Q: The binder covers a mostly helical surface, with a short loop, on a bacterial AlpA family transcriptional regulator. It is an antibody Fv with heavy (HC) and light (LC) chains, each numbered sequentially.

Target: MSTQAIPLLDDQFVDMKFITRLTGLTDKWFYKLIQDGEFPKPIKLGRSSRWLKSEVENWLQARIAESRA

Starting design: VH: QVQLLESGGKLVKPGGSLRLSCAASGFTFSEYDMIWIRQAPGKGLEWISYIDRDGDEKIYADSLMGRFTISRDNAKNSLYLQMNSLRTEDTAVYYCARFPYPLRDILLGKEYESHWGQGTLVTVSS VL: DIVMTQSPLSLPVTPGEPASISCRSSQSLLSSLGLLLLEWYLQKPGQSPQLLIYLASDRVSGVPDRFSGSGSGTDFTLKISRVEAEDAGVYYCMQTLELPYTFGGGTKVEIK

Backbone model:
Amino acid sequence: MSTQAIPLLDDQFVDMKFITRLTGLTDKWFYKLIQDGEFPKPIKLGRSSRWLKSEVENWLQARIAESRA
Amino acid sequence: QVQLLESGGKLVKPGGSLRLSCAASGFTFSEYDMIWIRQAPGKGLEWISYIDRDGDEKIYADSLMGRFTISRDNAKNSLYLQMNSLRTEDTAVYYCARFPYPLRDILLGKEYESHWGQGTLVTVSS
Amino acid sequence: DIVMTQSPLSLPVTPGEPASISCRSSQSLLSSLGLLLLEWYLQKPGQSPQLLIYLASDRVSGVPDRFSGSGSGTDFTLKISRVEAEDAGVYYCMQTLELPYTFGGGTKVEIK
Repeated sequence: MSTQAIPLLDDQFVDMKFITRLTGLTDKWFYKLIQDGEFPKPIKLGRSSRWLKSEVENWLQARIAESRA
Repeated sequence: QVQLLESGGKLVKPGGSLRLSCAASGFTFSEYDMIWIRQAPGKGLEWISYIDRDGDEKIYADSLMGRFTISRDNAKNSLYLQMNSLRTEDTAVYYCARFPYPLRDILLGKEYESHWGQGTLVTVSS
Repeated sequence: DIVMTQSPLSLPVTPGEPASISCRSSQSLLSSLGLLLLEWYLQKPGQSPQLLIYLASDRVSGVPDRFSGSGSGTDFTLKISRVEAEDAGVYYCMQTLELPYTFGGGTKVEIK
């Protein structure tokens, strides 16, 4: 039985620390990209900023594809 | 130019302790995660420890059995390895290195670089 | 921990001939981003290891094009099309998929 499980059940929230650890770049770098509309805006959970892991990975995959074109 | 210089390696008796230092220059040390790698004489490379740029996350190879502690002082551009309960099998050249980030270079459009120090020899012998 | 297995352990090579070094991982090194997270290092006698290849197949700037890396999933190969004297040393693969990062046991390339 296949489930049409809501996609969020297979996804994770990640924070800025996950992103900076994955990329080796700084939070300041990513917040400037957010301000410029070039990186996904965070989901606000109170004072915390979160992203879906899939949207971060999709963004990264697009940048990798651009560098390889 | 990026420079990493290890120091503190010497002869120590089994059961002893020793602290290694790694002095960093030529880059913004506080923006990089760091690692220690060792190489026993005539043997291969062994990745042994990691510390993130803020010092909040530390990871150790299981082979260390909790005897080593990695730390950093970003104000002094320095990385440390405290080694306790030393054993003869800890005899090795110890290297510090910047954590590899291939995605960083892709995102910045820059060439990928790897930076290791030249190593410091620790000898554990009776 | 991911186990990295290299072969051969020792590889004597006549100058000008090709060389091939194999590295196998205990699990796939393909990341969710589609990157093969494997690096190749050369350690020349008396020196620190030098990075040659990252992401399985990308040469670091300044590395001669006689070096090429390939592979997929768990099987990786470093090839040297025409070995030169300065290529002597011990070659290591290293996985960068998950901490702790782990190395293969090394392959000593000797020029005959």

What lies on that surface?

A: Target L22, T23, L25, W29, W59, L60 and I64 form a largely nonpolar patch under HC CDR3. Target K17 and R21 face HC CDR2, while E57, Q61 and R68 face the LC. Residues labelled HC or LC are the binder's, and all others are the target's. Every structure and outcome here is computed, not measured.

Q: The first trial changes HC Y to L at position 50, D to T at 56 and Y to F at 101, plus LC L to I at 33. How does recognition change?

A: Predicted recognition worsens. HC L50 loses the tyrosine's hydrogen bond and packing with R21, HC F101 keeps G24 but loses T23, and HC T56 only grazes K17. LC I33 and HC L107 both lose L60. The losses are too scattered to blame one substitution.

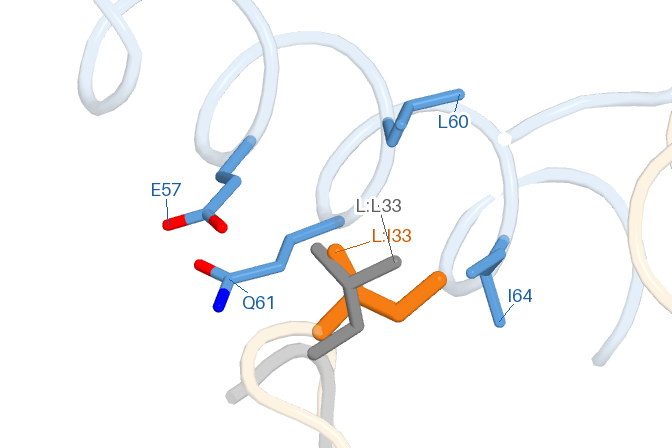
LC L to I at position 33 beside target E57, L60, Q61 and I64, with old side chains gray, new ones orange and the target blue. Only one of the repeated predictions is pictured each time, with dashes for its possible hydrogen bonds; the description keeps to bonds found in a majority of the models.

Q: Determine whether binding rises after HC L to E at position 103 and L to M at 107.

A: No, predicted binding falls sharply, with no reliable pose. In the running best, HC L103 rests against L22, T23 and I64, and HC L107 against T23, L25, W59, L60 and R63. Burying glutamate's charge in that patch is the likelier problem.

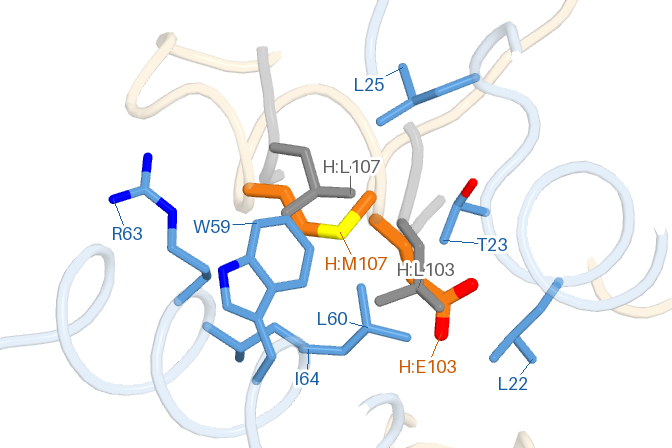
HC L to E at position 103 and L to M at 107, near target L22, L25, W59 and I64.

Q: Good or bad for binding: HC D to Q at position 33 and LC S to Q at 32?

A: Neither, as predicted. HC position 33 makes no steady contact either way. LC Q32 drops serine's hydrogen bond to E57 but keeps the backbone bond to Q61, while HC R53 gains one to the G24 backbone.

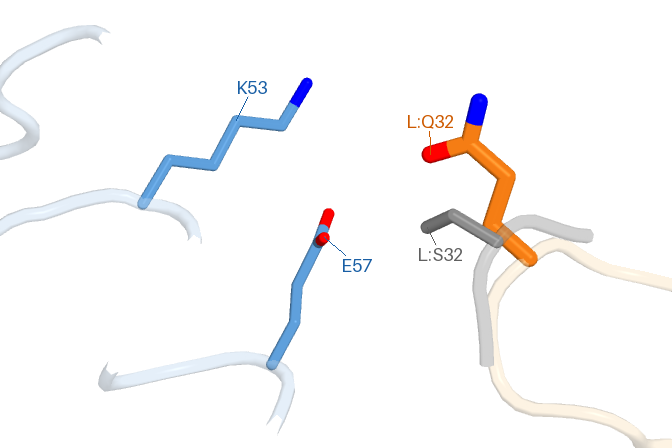
LC S to Q at position 32, with target K53 and E57.

Q: How is recognition altered by HC Y to F at position 50, with LC S to Q at 32, L to Q at 33 and D to G at 58?

A: It worsens in the model. HC F50 still touches R21 but lacks the hydroxyl to bond with it, and LC G58 forfeits the salt bridge to R68. LC Q32 loses its E57 bond. LC Q33 bonds to E57 and Q61 and still meets L60 and I64, apparently without compensating.

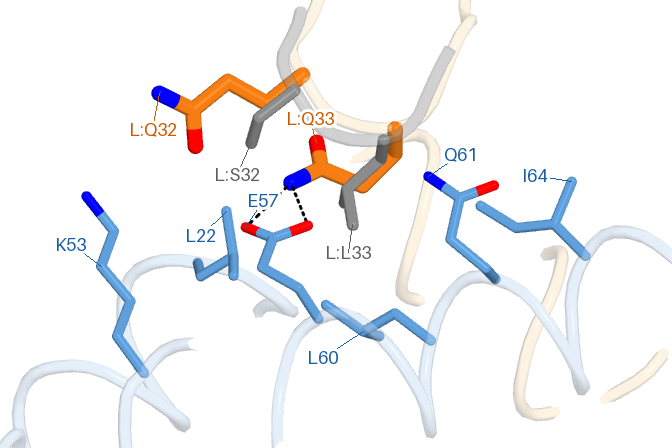
LC S to Q at position 32 and L to Q at 33, near target E57, L60, Q61 and I64.

Q: Does binding rise after HC R to Q at position 53 and LC L to Q at 99?

A: No, predicted binding stays about flat. HC Q53 bonds to the backbone of G24 instead of T20 and L25, so another hydrogen-bond donor seems able to serve this loop. LC position 99 loses a marginal touch on R21, and HC L107 loses W59.

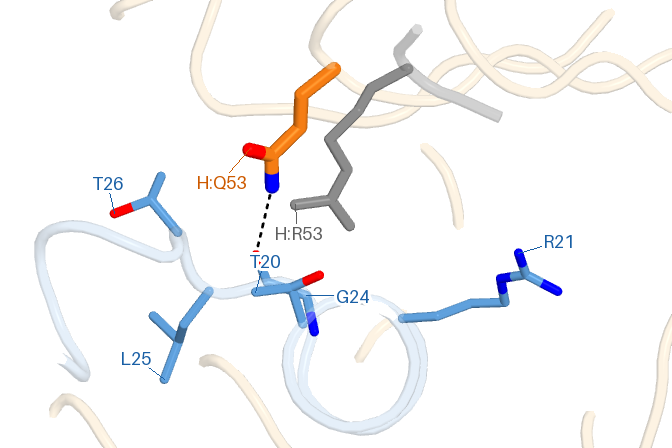
HC R to Q at position 53, with target T20, G24 and L25.

Q: Good or bad: HC R to K at position 104 and L to E at 107, with LC L to E at 30 and S to I at 32?

A: Very bad for predicted binding, and the placement becomes uncertain. HC R104 normally bonds to the T23 and G24 backbone, LC S32 bonds to E57 and Q61, and LC L30 has no steady contact. A carboxylate at HC position 107, among nonpolar side chains, is a plausible but unisolated cause.

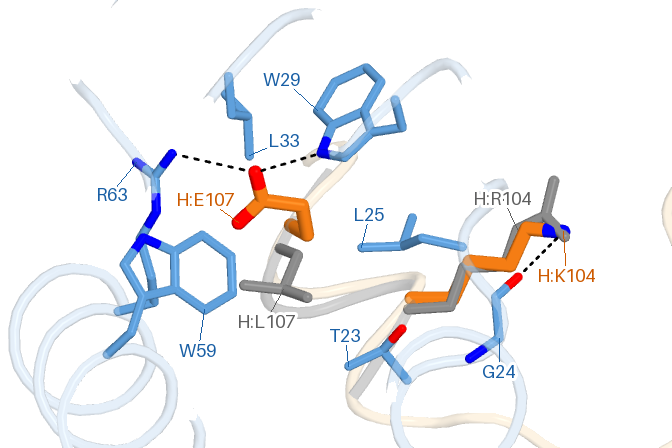
HC R to K at position 104 and L to E at 107, near target T23, G24, L25 and W59.

Q: What happens to recognition with HC L to V at position 107 and LC S to P at 32?

A: Predicted recognition worsens. The shorter valine keeps L25 and W59 but misses T23, L60 and R63. Proline loses serine's hydrogen bonds and only brushes E57 and Q61. HC I106 gains R63 and S67 and LC L33 bonds to Q61, but LC L33 leaves I64 and the HC D54 salt bridge to K17 breaks.

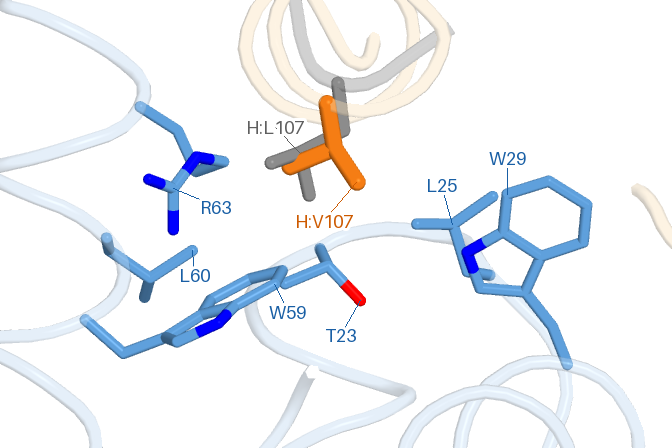
HC L to V at position 107, with target T23, L25, W59, L60 and R63.

Q: Determine whether binding rises after HC L to M at position 107 and LC L to H at 99.

A: No, it is predicted to stay about level. Methionine, long and nonpolar, keeps L25, W59, L60 and R63 and trades T23 for W29. LC H99 gives up only the faint R21 contact. Tolerance of methionine points to HC E103 as the trouble in the second trial.

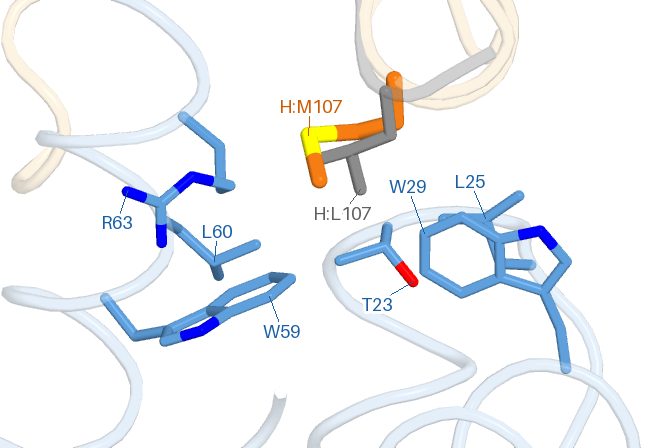
HC L to M at position 107, with target L25, W29, W59 and L60.

Q: Good or bad: HC D to W at position 52 and L to D at 107, with LC L to H at 33 and L to F at 35?

A: Very bad, by prediction, with no dependable pose. The substitutions remove the acid paired with K17, put a charge into the nonpolar patch, and replace the LC leucines against I64 with rings. Any of these could contribute.

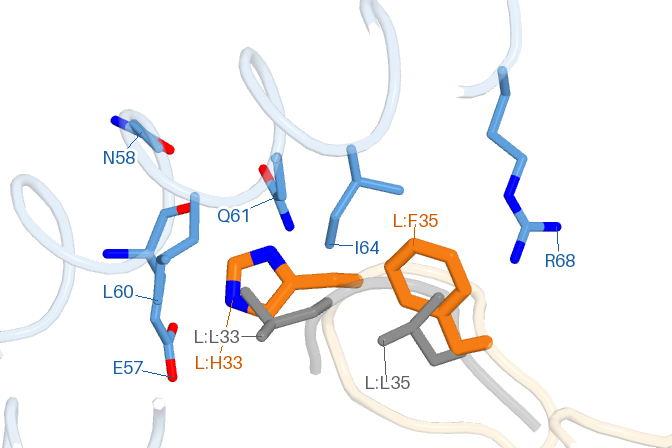
LC L to H at position 33 and L to F at 35, laid onto the earlier pose near target L60, Q61 and I64.

Q: How does recognition respond to HC D to T at position 33 and D to R at 52?

A: Modelled recognition worsens greatly, leaving the pose unresolved. HC D33 has no steady contact, but HC D52 forms a salt bridge with K17. Arginine there would face K17 and nearby R21, so repulsion is a reasonable inference.

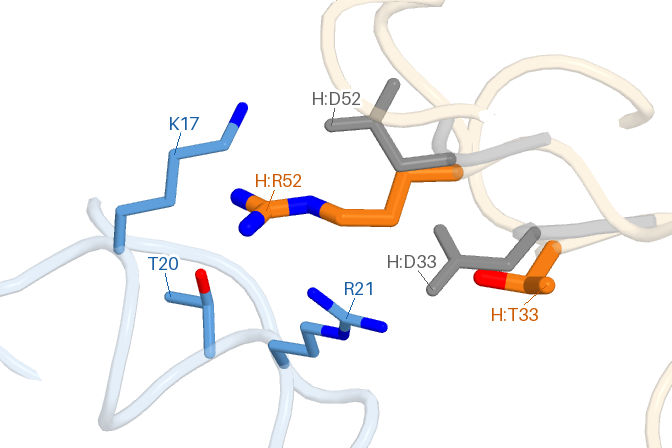
HC D to T at position 33 and D to R at 52, laid onto the earlier pose near target K17 and R21.

Q: Does binding rise after HC L to K at position 107 and LC S to N at 32?

A: No, predicted binding falls steeply, and no trustworthy pose emerges. Asparagine replaces the serine bonded to E57, but glutamine is tolerated there, so suspicion falls on lysine. It would carry a positive charge in among L25, W59 and L60, close to R63.

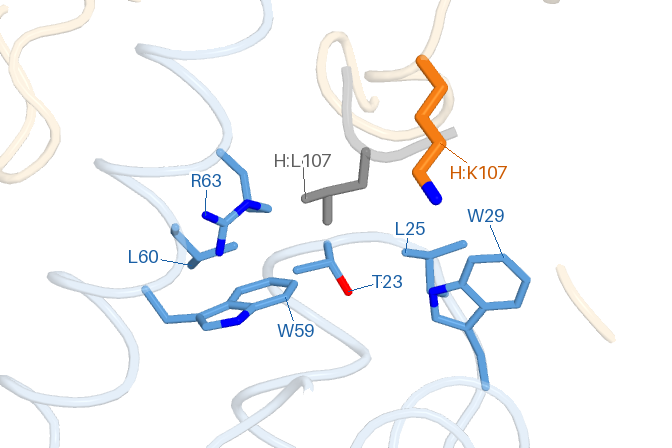
HC L to K at position 107, laid onto the earlier pose near target L25, W59, L60 and R63.

Q: Good or bad: HC Y to N at position 101 and K to N at 110?

A: Very good for predicted binding, and both carry forward into a new running best. Tyrosine lies against T23 and G24, whereas the compact asparagine hydrogen-bonds to the L22 backbone. HC R53 adds a bond to the G24 backbone, and LC L33 loses Q61. Better pairing with exposed backbone may explain the gain, though HC position 110, with no steady contact before or after, could act indirectly.

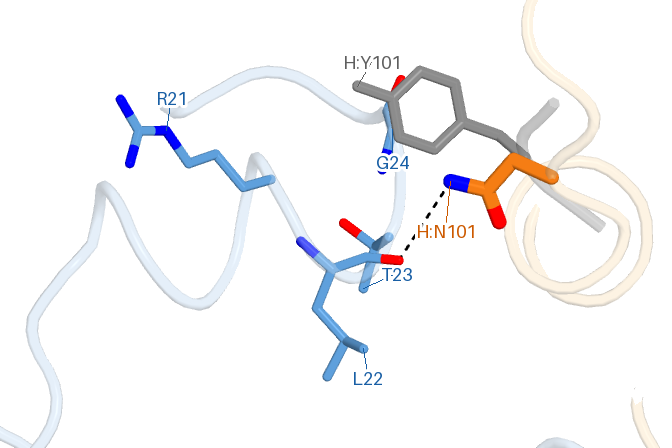
HC Y to N at position 101, with target R21, L22, T23 and G24.

Q: How is recognition altered by HC L to A at position 107 and LC S to A at 32?

A: It is predicted to worsen greatly, with no settled pose. Alanine at LC position 32 cannot make serine's side-chain bond to E57. At HC position 107 it probably leaves the space between L25, W59 and L60 empty, so being nonpolar seems insufficient without size.

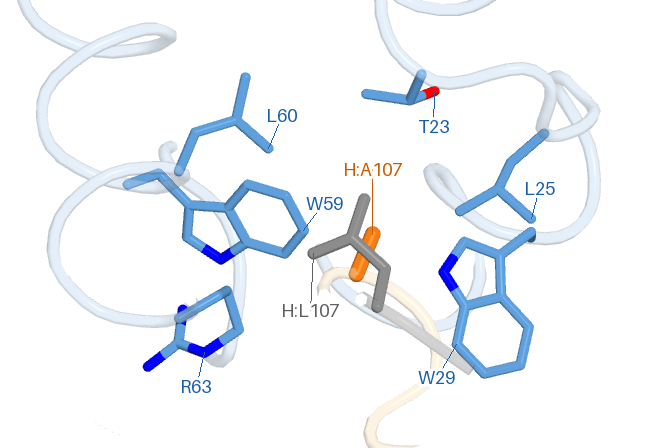
HC L to A at position 107, with target L25, W59 and L60.

Q: Determine whether binding rises after LC S to G at position 32 and L to A at 35.

A: No, predicted binding falls. LC G32 keeps the backbone bond to Q61 but loses E57, and LC A35 no longer reaches I64. Since the E57 bond is lost harmlessly in the third trial, the missing packing or glycine's flexibility may matter more.

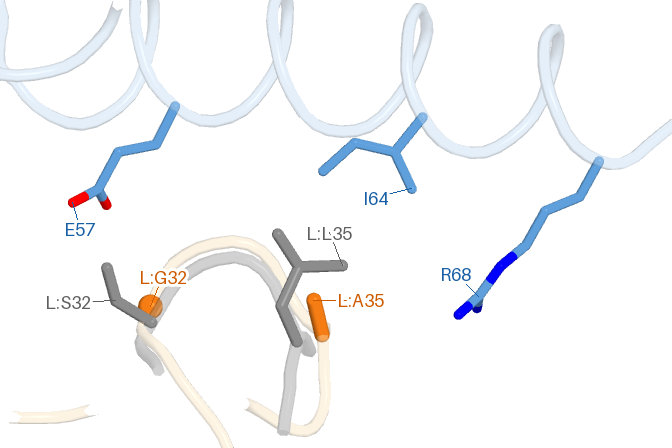
LC S to G at position 32 and L to A at 35, with target E57, I64 and R68.

Q: Good or bad: HC Y to H at position 32, D to E at 56, D to E at 105 and E to S at 113?

A: Good, in the prediction, and all four join the running best. HC D56 has no steady contact, but the longer glutamate reaches K17 and forms a salt bridge. The other three make no steady contact before or after, and HC L103 loses a contact with L60. The bridge is the visible explanation, though it is not tested alone.

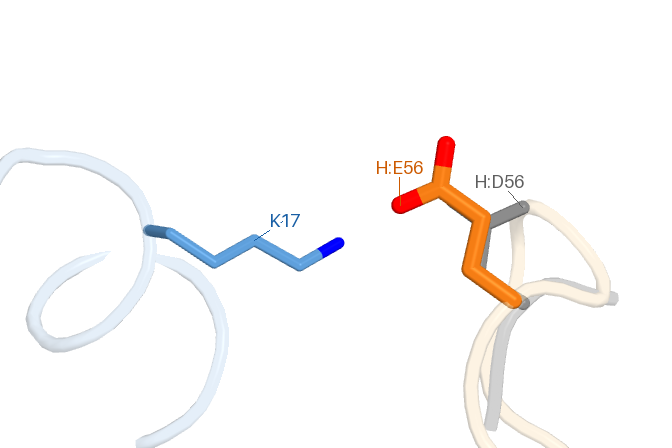
HC D to E at position 56, with target K17.

Q: What happens to recognition with HC E to Y at position 57, N to Y at 101 and R to H at 104, plus LC S to A at 32?

A: Predicted recognition worsens greatly. HC Y57 touches R21 but loses the salt bridge. HC Y101 exchanges the L22 backbone bond for one to R21 and again lies against T23 and G24. HC H104 bonds to the backbone of T23 instead of G24. LC A32 loses target E57, and HC R53 loses T20. Much packing survives, suggesting that the particular polar pairings matter.

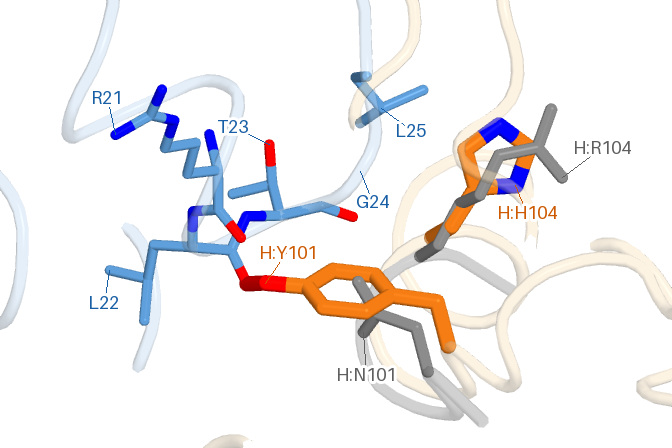
HC N to Y at position 101 and R to H at 104, with target R21, L22, T23, G24 and L25.

Q: Which design is best overall?

A: The one carrying HC H32, E56, N101, E105, N110 and S113, with the LC unchanged. It is predicted to bind far better than the start, with a confidently modelled interface.

Final design: VH: QVQLLESGGKLVKPGGSLRLSCAASGFTFSEHDMIWIRQAPGKGLEWISYIDRDGEEKIYADSLMGRFTISRDNAKNSLYLQMNSLRTEDTAVYYCARFPNPLREILLGNEYSSHWGQGTLVTVSS VL: DIVMTQSPLSLPVTPGEPASISCRSSQSLLSSLGLLLLEWYLQKPGQSPQLLIYLASDRVSGVPDRFSGSGSGTDFTLKISRVEAEDAGVYYCMQTLELPYTFGGGTKVEIK

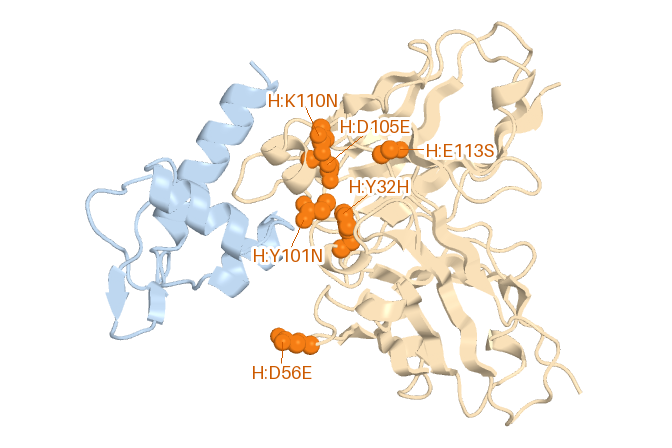
The final complex, with the target pale blue, the binder pale orange and side chains that differ from the start as orange spheres.

Q: What does this target want from a binder?

A: The predictions favor sizeable nonpolar side chains over the patch from L22 and L25 to W59, L60 and I64: leucine at HC 103 and leucine or methionine at HC 107, supported by HC I106 and L108 and LC L33 and L35. They favor hydrogen-bond donors along the backbone from T20 to L25, supplied by HC R53, N101 and R104. Basic target residues are best met by acids, with HC D54 and E56 at K17, HC E57 at R21 and LC D58 at R68.

Judging from combined substitutions, they disfavor charge at HC 103 or 107, shorter side chains at HC 107 or LC 35, arginine at HC 52 and stripping acids from the rim.